The target is the C2 domain of the regulator of G-protein signaling rgs-7 from Caenorhabditis elegans.

Target sequence: KHKDIRGIIFLSMSLCGRRLTLNVQNAAYFCSAARPTSVCSYVSAVLCHRPSSQSSSSSRQYRQRPDECYRTRLVTNCNSPSFDESFYFTFSENCVRDLLIVTVYEMDSNNAEKKRILGCMTFPVSRILKKASQVVGDPF

Starting minibinder sequence: MAEPYVYEDKDGNVAYAIAFPLKLTKKKNEDGEKVINPRLAAILASAKSPEDALRQIEEKFPDDPELIESARRSLL

Predicted structure:
């Protein structure tokens, strides 16, 4: 009756020095014919910092800073949203354990406070740095 | 956690397609990352429906029956 949403989110990344530009381009959602309404969605991008592991504590909480948390505008009732929003992250010297987390949220059209995750991707910052050095890069 | 498909966009930037829950291709690059043809990424980004996407894939990749079959299973 209620069907899962299948979809693809398109991103691009470029790195200049320690500054990452993440462009959230667009998405395509493929919904079953039984679904009566199109998707209301936005995309979140958050840089999560991992504390040093010198402590004997087993707590490994990631930390987030307000200036490293972004979301796109909400695009309502559109199965092919075009966000075209750029987010900027500046990596610190101790960034190799950090994660960039990109999450696609669906907002409930009947309850604006209710949302669910359509997709989530975690990019280790070390992988972002490695990819930049393979093409043409000035890695940190 | 979904593994992204990587490609190079028209401006030369590293680009990613994150498919949830779709399986588009099994091709991998030298680093073991899943890759997607940029023309296929463009079709998926612009298609109006799953049927439209499949029609375009069949038109643009007529000699790749594995891709067409995978797209049919994933989009429909």
């Amino acid at each position: 009756k209620h069907k899962d949403i299948r979809g693809i989110i398109f991103l691009s990344m470029s790195l200049c020095g320690r500054r990452l530009t993440l462009n959230v381009q667009n998405a395509a959602y493929f919904c079953s014919a039984a679904r009566p309404t199109s998707v209301c969605s936005y995309v979140s991008a958050v840089l999560c910092h991992r504390p040093s592991s010198q402590s004997s504590s087993s707590s490994r909480q990631y930390r987030q800073r307000p200036d490293e948390c972004y979301r796109t505008r909400l695009v309502t009732n559109c199965n092919s949203p075009s966000f075209d929003e750029s987010f900027y992250f500046t990596f610190s010297e101790n960034c190799v354990r950090d994660l960039l987390i990109v999450t696609v949220y669906e907002m409930d059209s009947n309850n604006a406070e209710k949302k669910r995750i359509l997709g989530c991707m975690t990019f280790p910052v070390s992988r972002i740095l490695k990819k930049a050095s393979q093409v043409v890069g000035d890695p940190f | 956690m979904a593994e992204p498909y990587v490609y190079e966009d028209k401006d030369g930037n590293v680009a990613y397609a994150i498919a949830f829950p779709l399986k588009l291709t099994k091709k991998k690059n030298e680093d073991g990352e899943k890759v997607i043809n940029p023309r296929l990424a463009a079709i998926l980004a612009s298609a109006k429906s799953p049927e439209d996407a499949l029609r375009q894939i069949e038109e643009k990749f007529p000699d790749d029956p594995e891709l067409i079959e995978s797209a049919r299973r994933s989009l429909l």

Every structure and binding verdict here is a prediction from modeling, not a measurement.

The first mutant, Y16F/F20L/S74E, scores far below the starting design in computed binding. Originally, binder Y16 and F20 form backbone hydrogen bonds with target L11 and G7, pairing the binder's second strand with the target. The F20 ring also lies against target I8, I9, Y29, L118 and G119, while binder S74 hydrogen-bonds to R6. The mutant cannot be placed reliably on the target, so no single swap can be blamed.

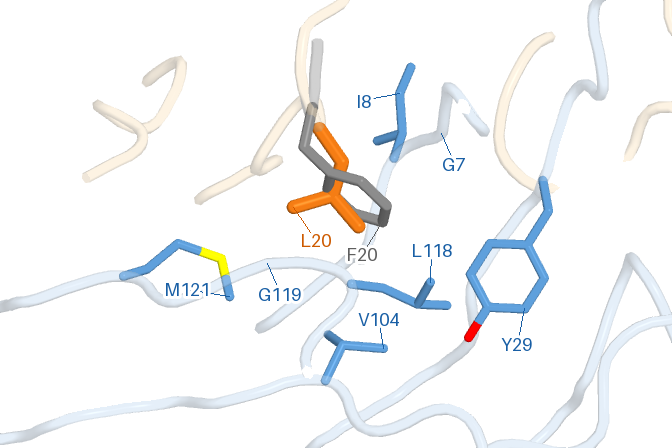
F20L beside target G7, Y29 and L118, with the old side chain gray, the new one orange and target residues blue. Here and below, any dashes link polar atoms that lie close in one sampled model; the text goes by what most predictions agree on, which may be fewer bonds.

P50G is predicted to be beneficial. The proline, in the binder's second helix, rests against target F30, whereas glycine hardly reaches that ring. Losing a contact does not explain a gain, though a more flexible backbone may let neighboring residues settle. This mutant becomes the current lead.

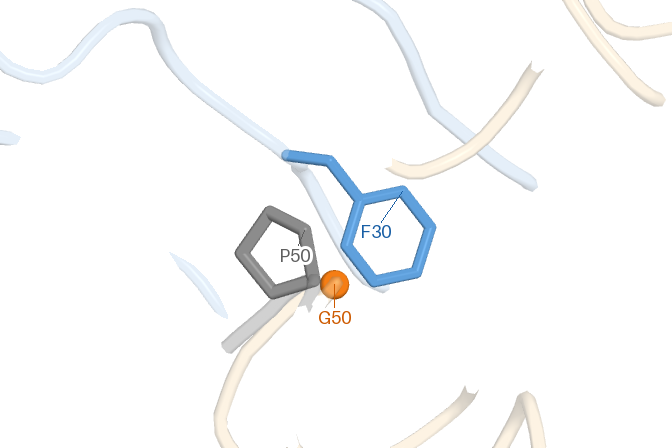
P50G near target F30.

With V6W/V14L/A45K, computed binding goes up. Binder V6 has no stable partner, but tryptophan reaches target K131. Leucine at 14 keeps the backbone bond to target M13 and the contact with K131, and adds packing against M13 and V135. Lysine at 45, in the first helix, stays on target F10 and trades a backbone bond to N26 for a hydrogen bond to Q25. The longer side chains plausibly cover more surface, and all three are carried forward with the credit shared.

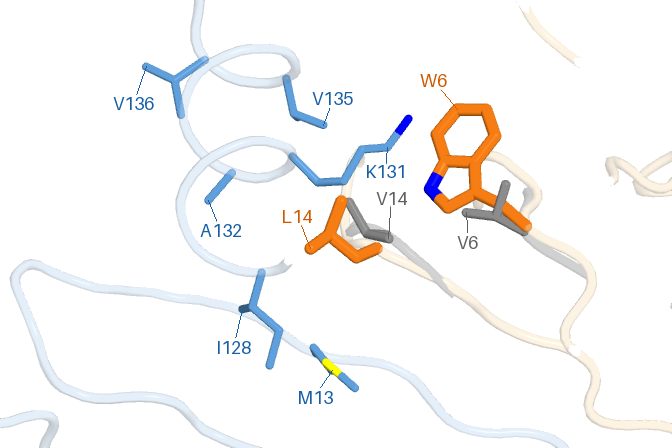
V14L and V6W near target M13, K131 and V135.

The predicted effect of A17F/A19L is strongly negative. Binder A17, on the pairing strand, sits against target F10, but phenylalanine loses that contact and only grazes I8, I9 and L11. Leucine at 19 does gain packing on target I8. One reading is that position 17 lacks room for a ring, although the swaps are not separated.

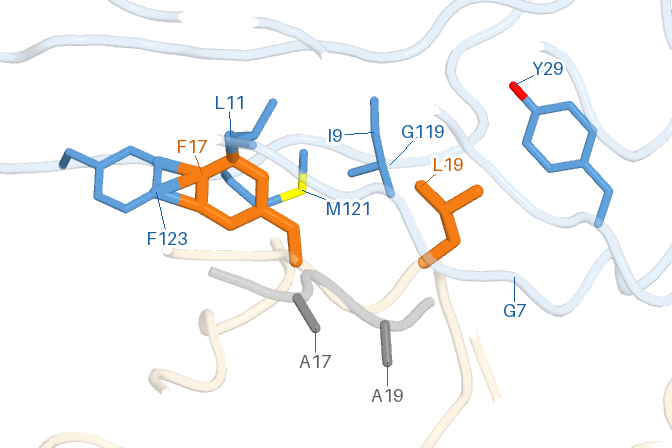
A17F and A19L with target G7, I9 and L11.

A19L/P21V/L76M is predicted to be neutral. Leucine at 19 again meets target I8, and valine at loop position 21 extends the proline's contact with target R6 to D4 and I5. At the binder's end, methionine loses the backbone bond that L76 makes to R6. Gains and losses may cancel, and the current lead stays. Since A19L is tolerated in this company, A17F becomes the likelier cause of the previous drop.

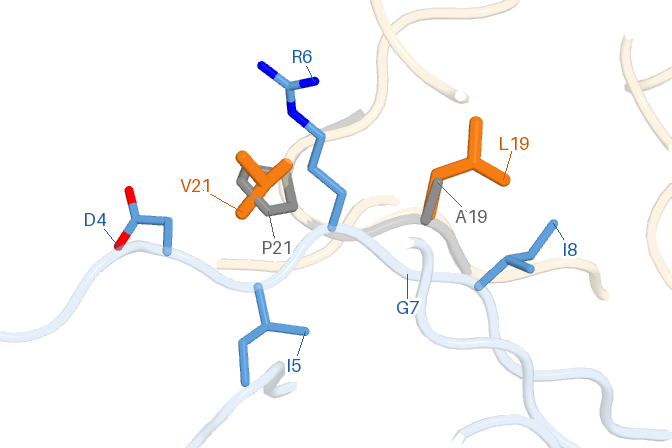
P21V and A19L along target D4 through I8.

For N13I/Y16W/F20I, computed binding goes down. Binder position 13 is marginal with either residue, and tryptophan at 16 reproduces the tyrosine's contacts with target L11, M13 and F123. The clearest change is at 20, where isoleucine keeps the backbone bond but loses target I8, I9 and Y29. A broad aromatic ring probably fills this site better, though the other swaps may contribute.

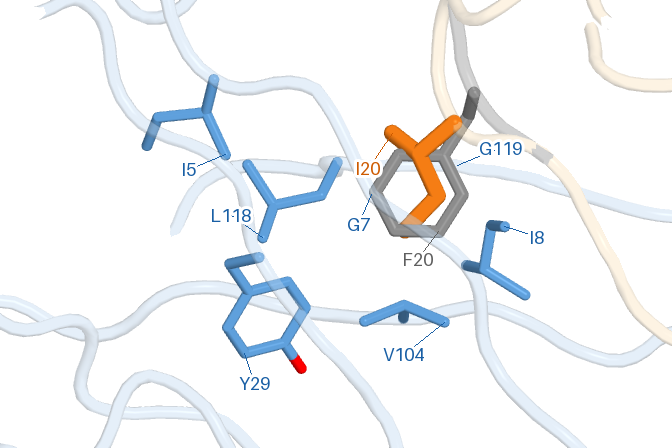
F20I among target I8, Y29, V104 and L118.

Y7E is predicted to be deleterious. In the current lead, this tyrosine on the binder's first strand packs against target F10, which glutamate scarcely contacts. As the only swap, it suggests that the exposed target ring is better covered by another aromatic group than by a carboxylate that favors water.

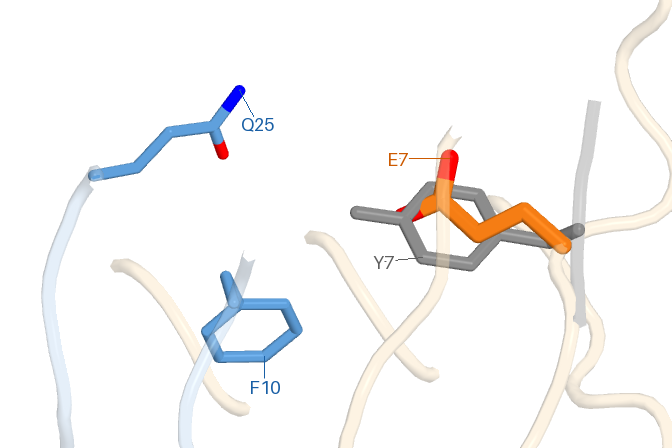
Y7E beside target F10 and Q25.

W6V/L14R/K45A scores about level with the current lead in computed binding and is set aside. Valine at 6 touches target V136 instead of K131, and alanine at 45 keeps F10 but loses the bond to Q25. Arginine at 14 retains the backbone pairing and K131, exchanging packing on M13 and V135 for V136. New contacts from binder K27, K28 and E30 to target P139 and F140 may offset the losses.

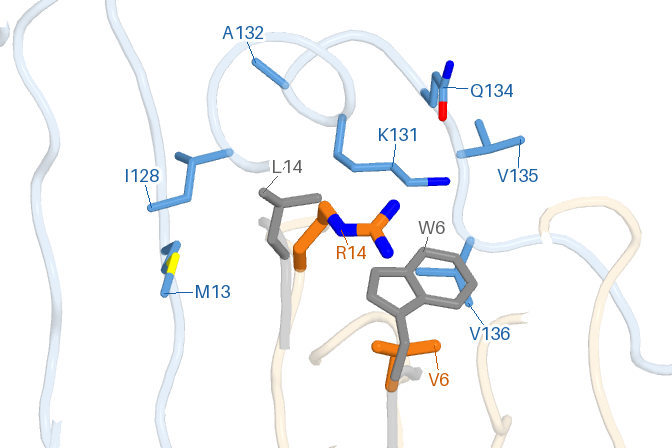
L14R and W6V near target K131, V135 and V136.

Computed binding goes down sharply with L14K/L75M. Lysine at 14 keeps its backbone bond but loses the leucine's packing on target M13, K131 and V135. Methionine at 75, in the third helix, still meets target F30, although neighboring binder S74 loses its bond to R6. Arginine is tolerated at 14 in the previous mutant, so charge alone is a poor explanation, and lost packing or the change at 75 may matter more.

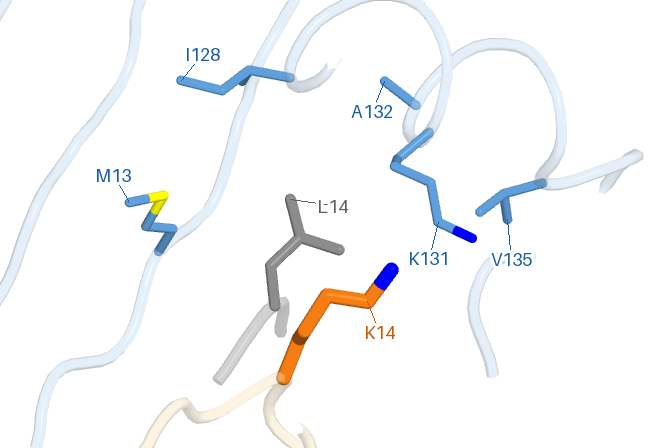
L14K with target M13, K131 and V135.

A15T/Y16D scores far below the current lead in predicted binding. Binder position 15 makes little contact before or after. Aspartate at 16 preserves the backbone bond to target L11 and still touches F123, but no longer covers M13. A short, charged side chain is probably a poor match for these nonpolar neighbors, though the threonine's share is unknown.

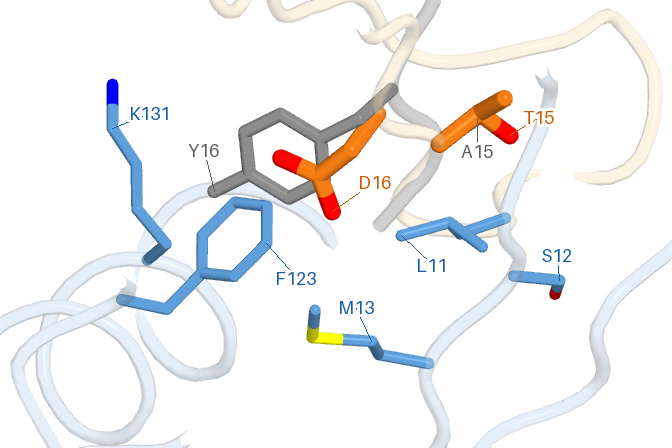
Y16D and A15T near target L11, M13 and F123.

The predicted effect of I18V is neutral, and isoleucine stays. Binder I18 pairs its backbone with target I9 and packs against I9, L11, M121 and F123. Valine, one carbon smaller, loses L11 and F123 but keeps the rest. Both are nonpolar, beta-branched residues suited to strands, which may be why the trimming is tolerated.

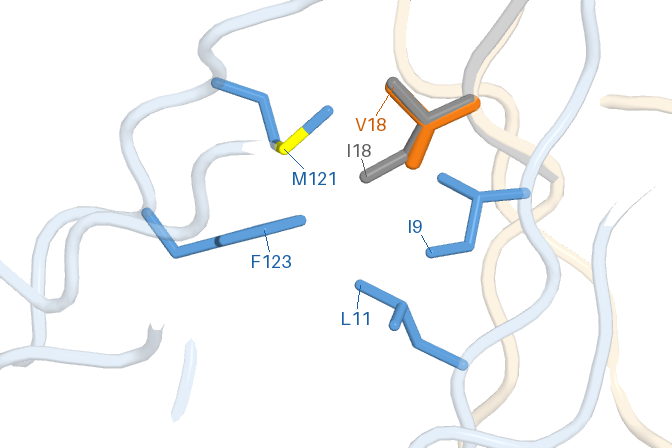
I18V among target I9, L11, M121 and F123.

P4L/P21G scores above the current lead in computed binding. On the binder's first strand, P4 touches only target M121 at this stage, while leucine reaches F123 as well. Glycine at 21 largely gives up the contact with target R6, which binder F20 picks up while losing I8 and V104. Binder I18 also gains target V102. Fuller hydrophobic coverage and a looser loop could both help, and both swaps are kept.

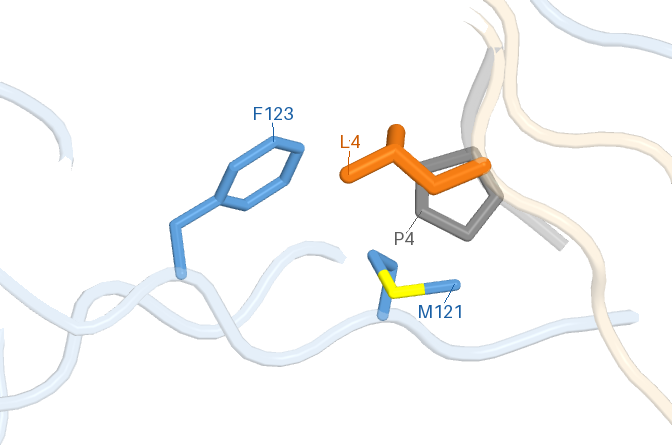
P4L against target M121 and F123.

The predicted effect of A2I/W6V is positive. Binder A2 only brushes target C120 and M121, whereas isoleucine packs on M121, extending the nonpolar contact beside binder L4. Returning position 6 to valine gives up most of the contact with target K131, so the tryptophan appears dispensable. The isoleucine is a plausible but unproven source of the gain, and the pair enters the current lead.

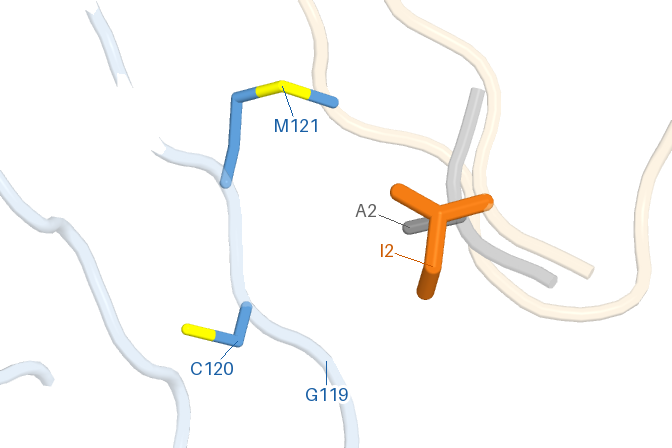
A2I beside target G119, C120 and M121.

E8Q/I18D is predicted to be strongly deleterious. Glutamine at 8 loses the glutamate's contact with target V136. Aspartate at 18 keeps the backbone bond, but of the isoleucine's packing partners, target I9, L11, V102, M121 and F123, only M121 remains. Putting a charge into this hydrophobic cluster probably costs the most, though E8Q is not tested alone.

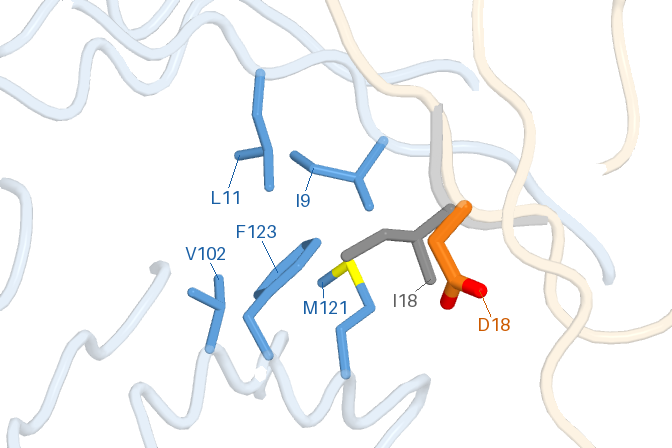
I18D among target I9, L11, V102, M121 and F123.

With I18F, computed binding goes down. The ring keeps target I9, V102 and M121, but reaches toward V104 and G119 and leaves L11 and F123. Valine loses those same two contacts without a predicted penalty, so their loss is unlikely to be the whole reason. Bulk or shape more probably makes phenylalanine an awkward fit.

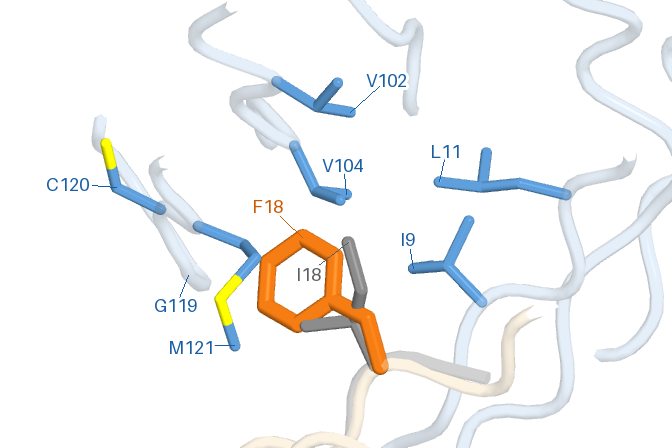
I18F with target I9, V102, V104 and M121.

S49K is predicted to be neutral and is not adopted. Serine and lysine at this binder loop position both only skim target F30, so the added length and charge seem to find no useful partner.

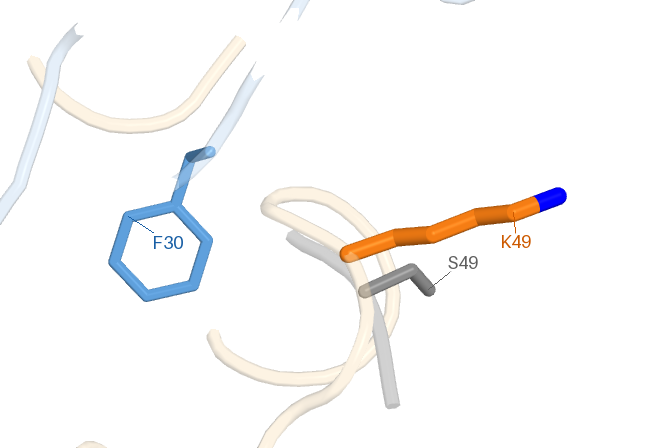
S49K near target F30.

A17V/R73F scores below the current lead in computed binding. Valine at 17 touches target I8 and F10 just as alanine does, and helix position 73 barely reaches target R6 either way. However, binder Y7, I18 and A19 lose packing on target F10, I9 and I8, respectively. Extra bulk at 17 may push its neighbors away, consistent with the A17F mutant, but R73F cannot be excluded.

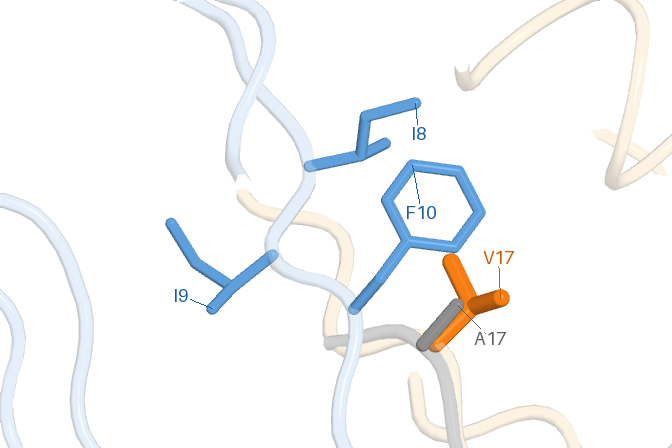
A17V beside target I8, I9 and F10.

The best design overall carries A2I/P4L/V14L/P21G/A45K/P50G. It scores far above the starting design in predicted binding, and its interface is modeled with confidence.

Final sequence: MIELYVYEDKDGNLAYAIAFGLKLTKKKNEDGEKVINPRLAAILKSAKSGEDALRQIEEKFPDDPELIESARRSLL

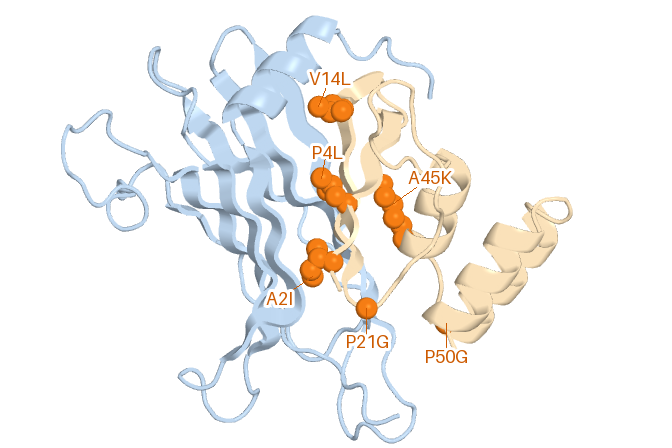
The final complex, with the target pale blue, the binder pale orange and side chains that differ from the start as orange spheres.

The predictions favor a binder strand whose positions 14, 16, 18 and 20 pair with the backbone of target M13, L11, I9 and G7. Those bonds survive in several lower-scoring mutants, so side-chain fit appears to matter too. The favored set is leucine at 14 near target K131, tyrosine at 16 over M13 and F123, isoleucine or valine at 18, and phenylalanine at 20 against Y29 and L118. Aliphatic residues at binder 2 and 4 cover target M121, while binder Y7, a small A17 and K45 surround target F10.

At the edges, the best model has binder L22 and L75 on target F30, a salt bridge from binder E33 to target K131, and backbone bonds from binder S74 and L76 to target R6. Glycine is favored at binder 50, for reasons the contacts leave open. The predictions argue most directly against glutamate at 7 and phenylalanine at 18. More tentatively, because these swaps come in combinations, they also disfavor aspartate at 16 or 18, lysine at 14, added bulk at 17 and loss of the ring at 20.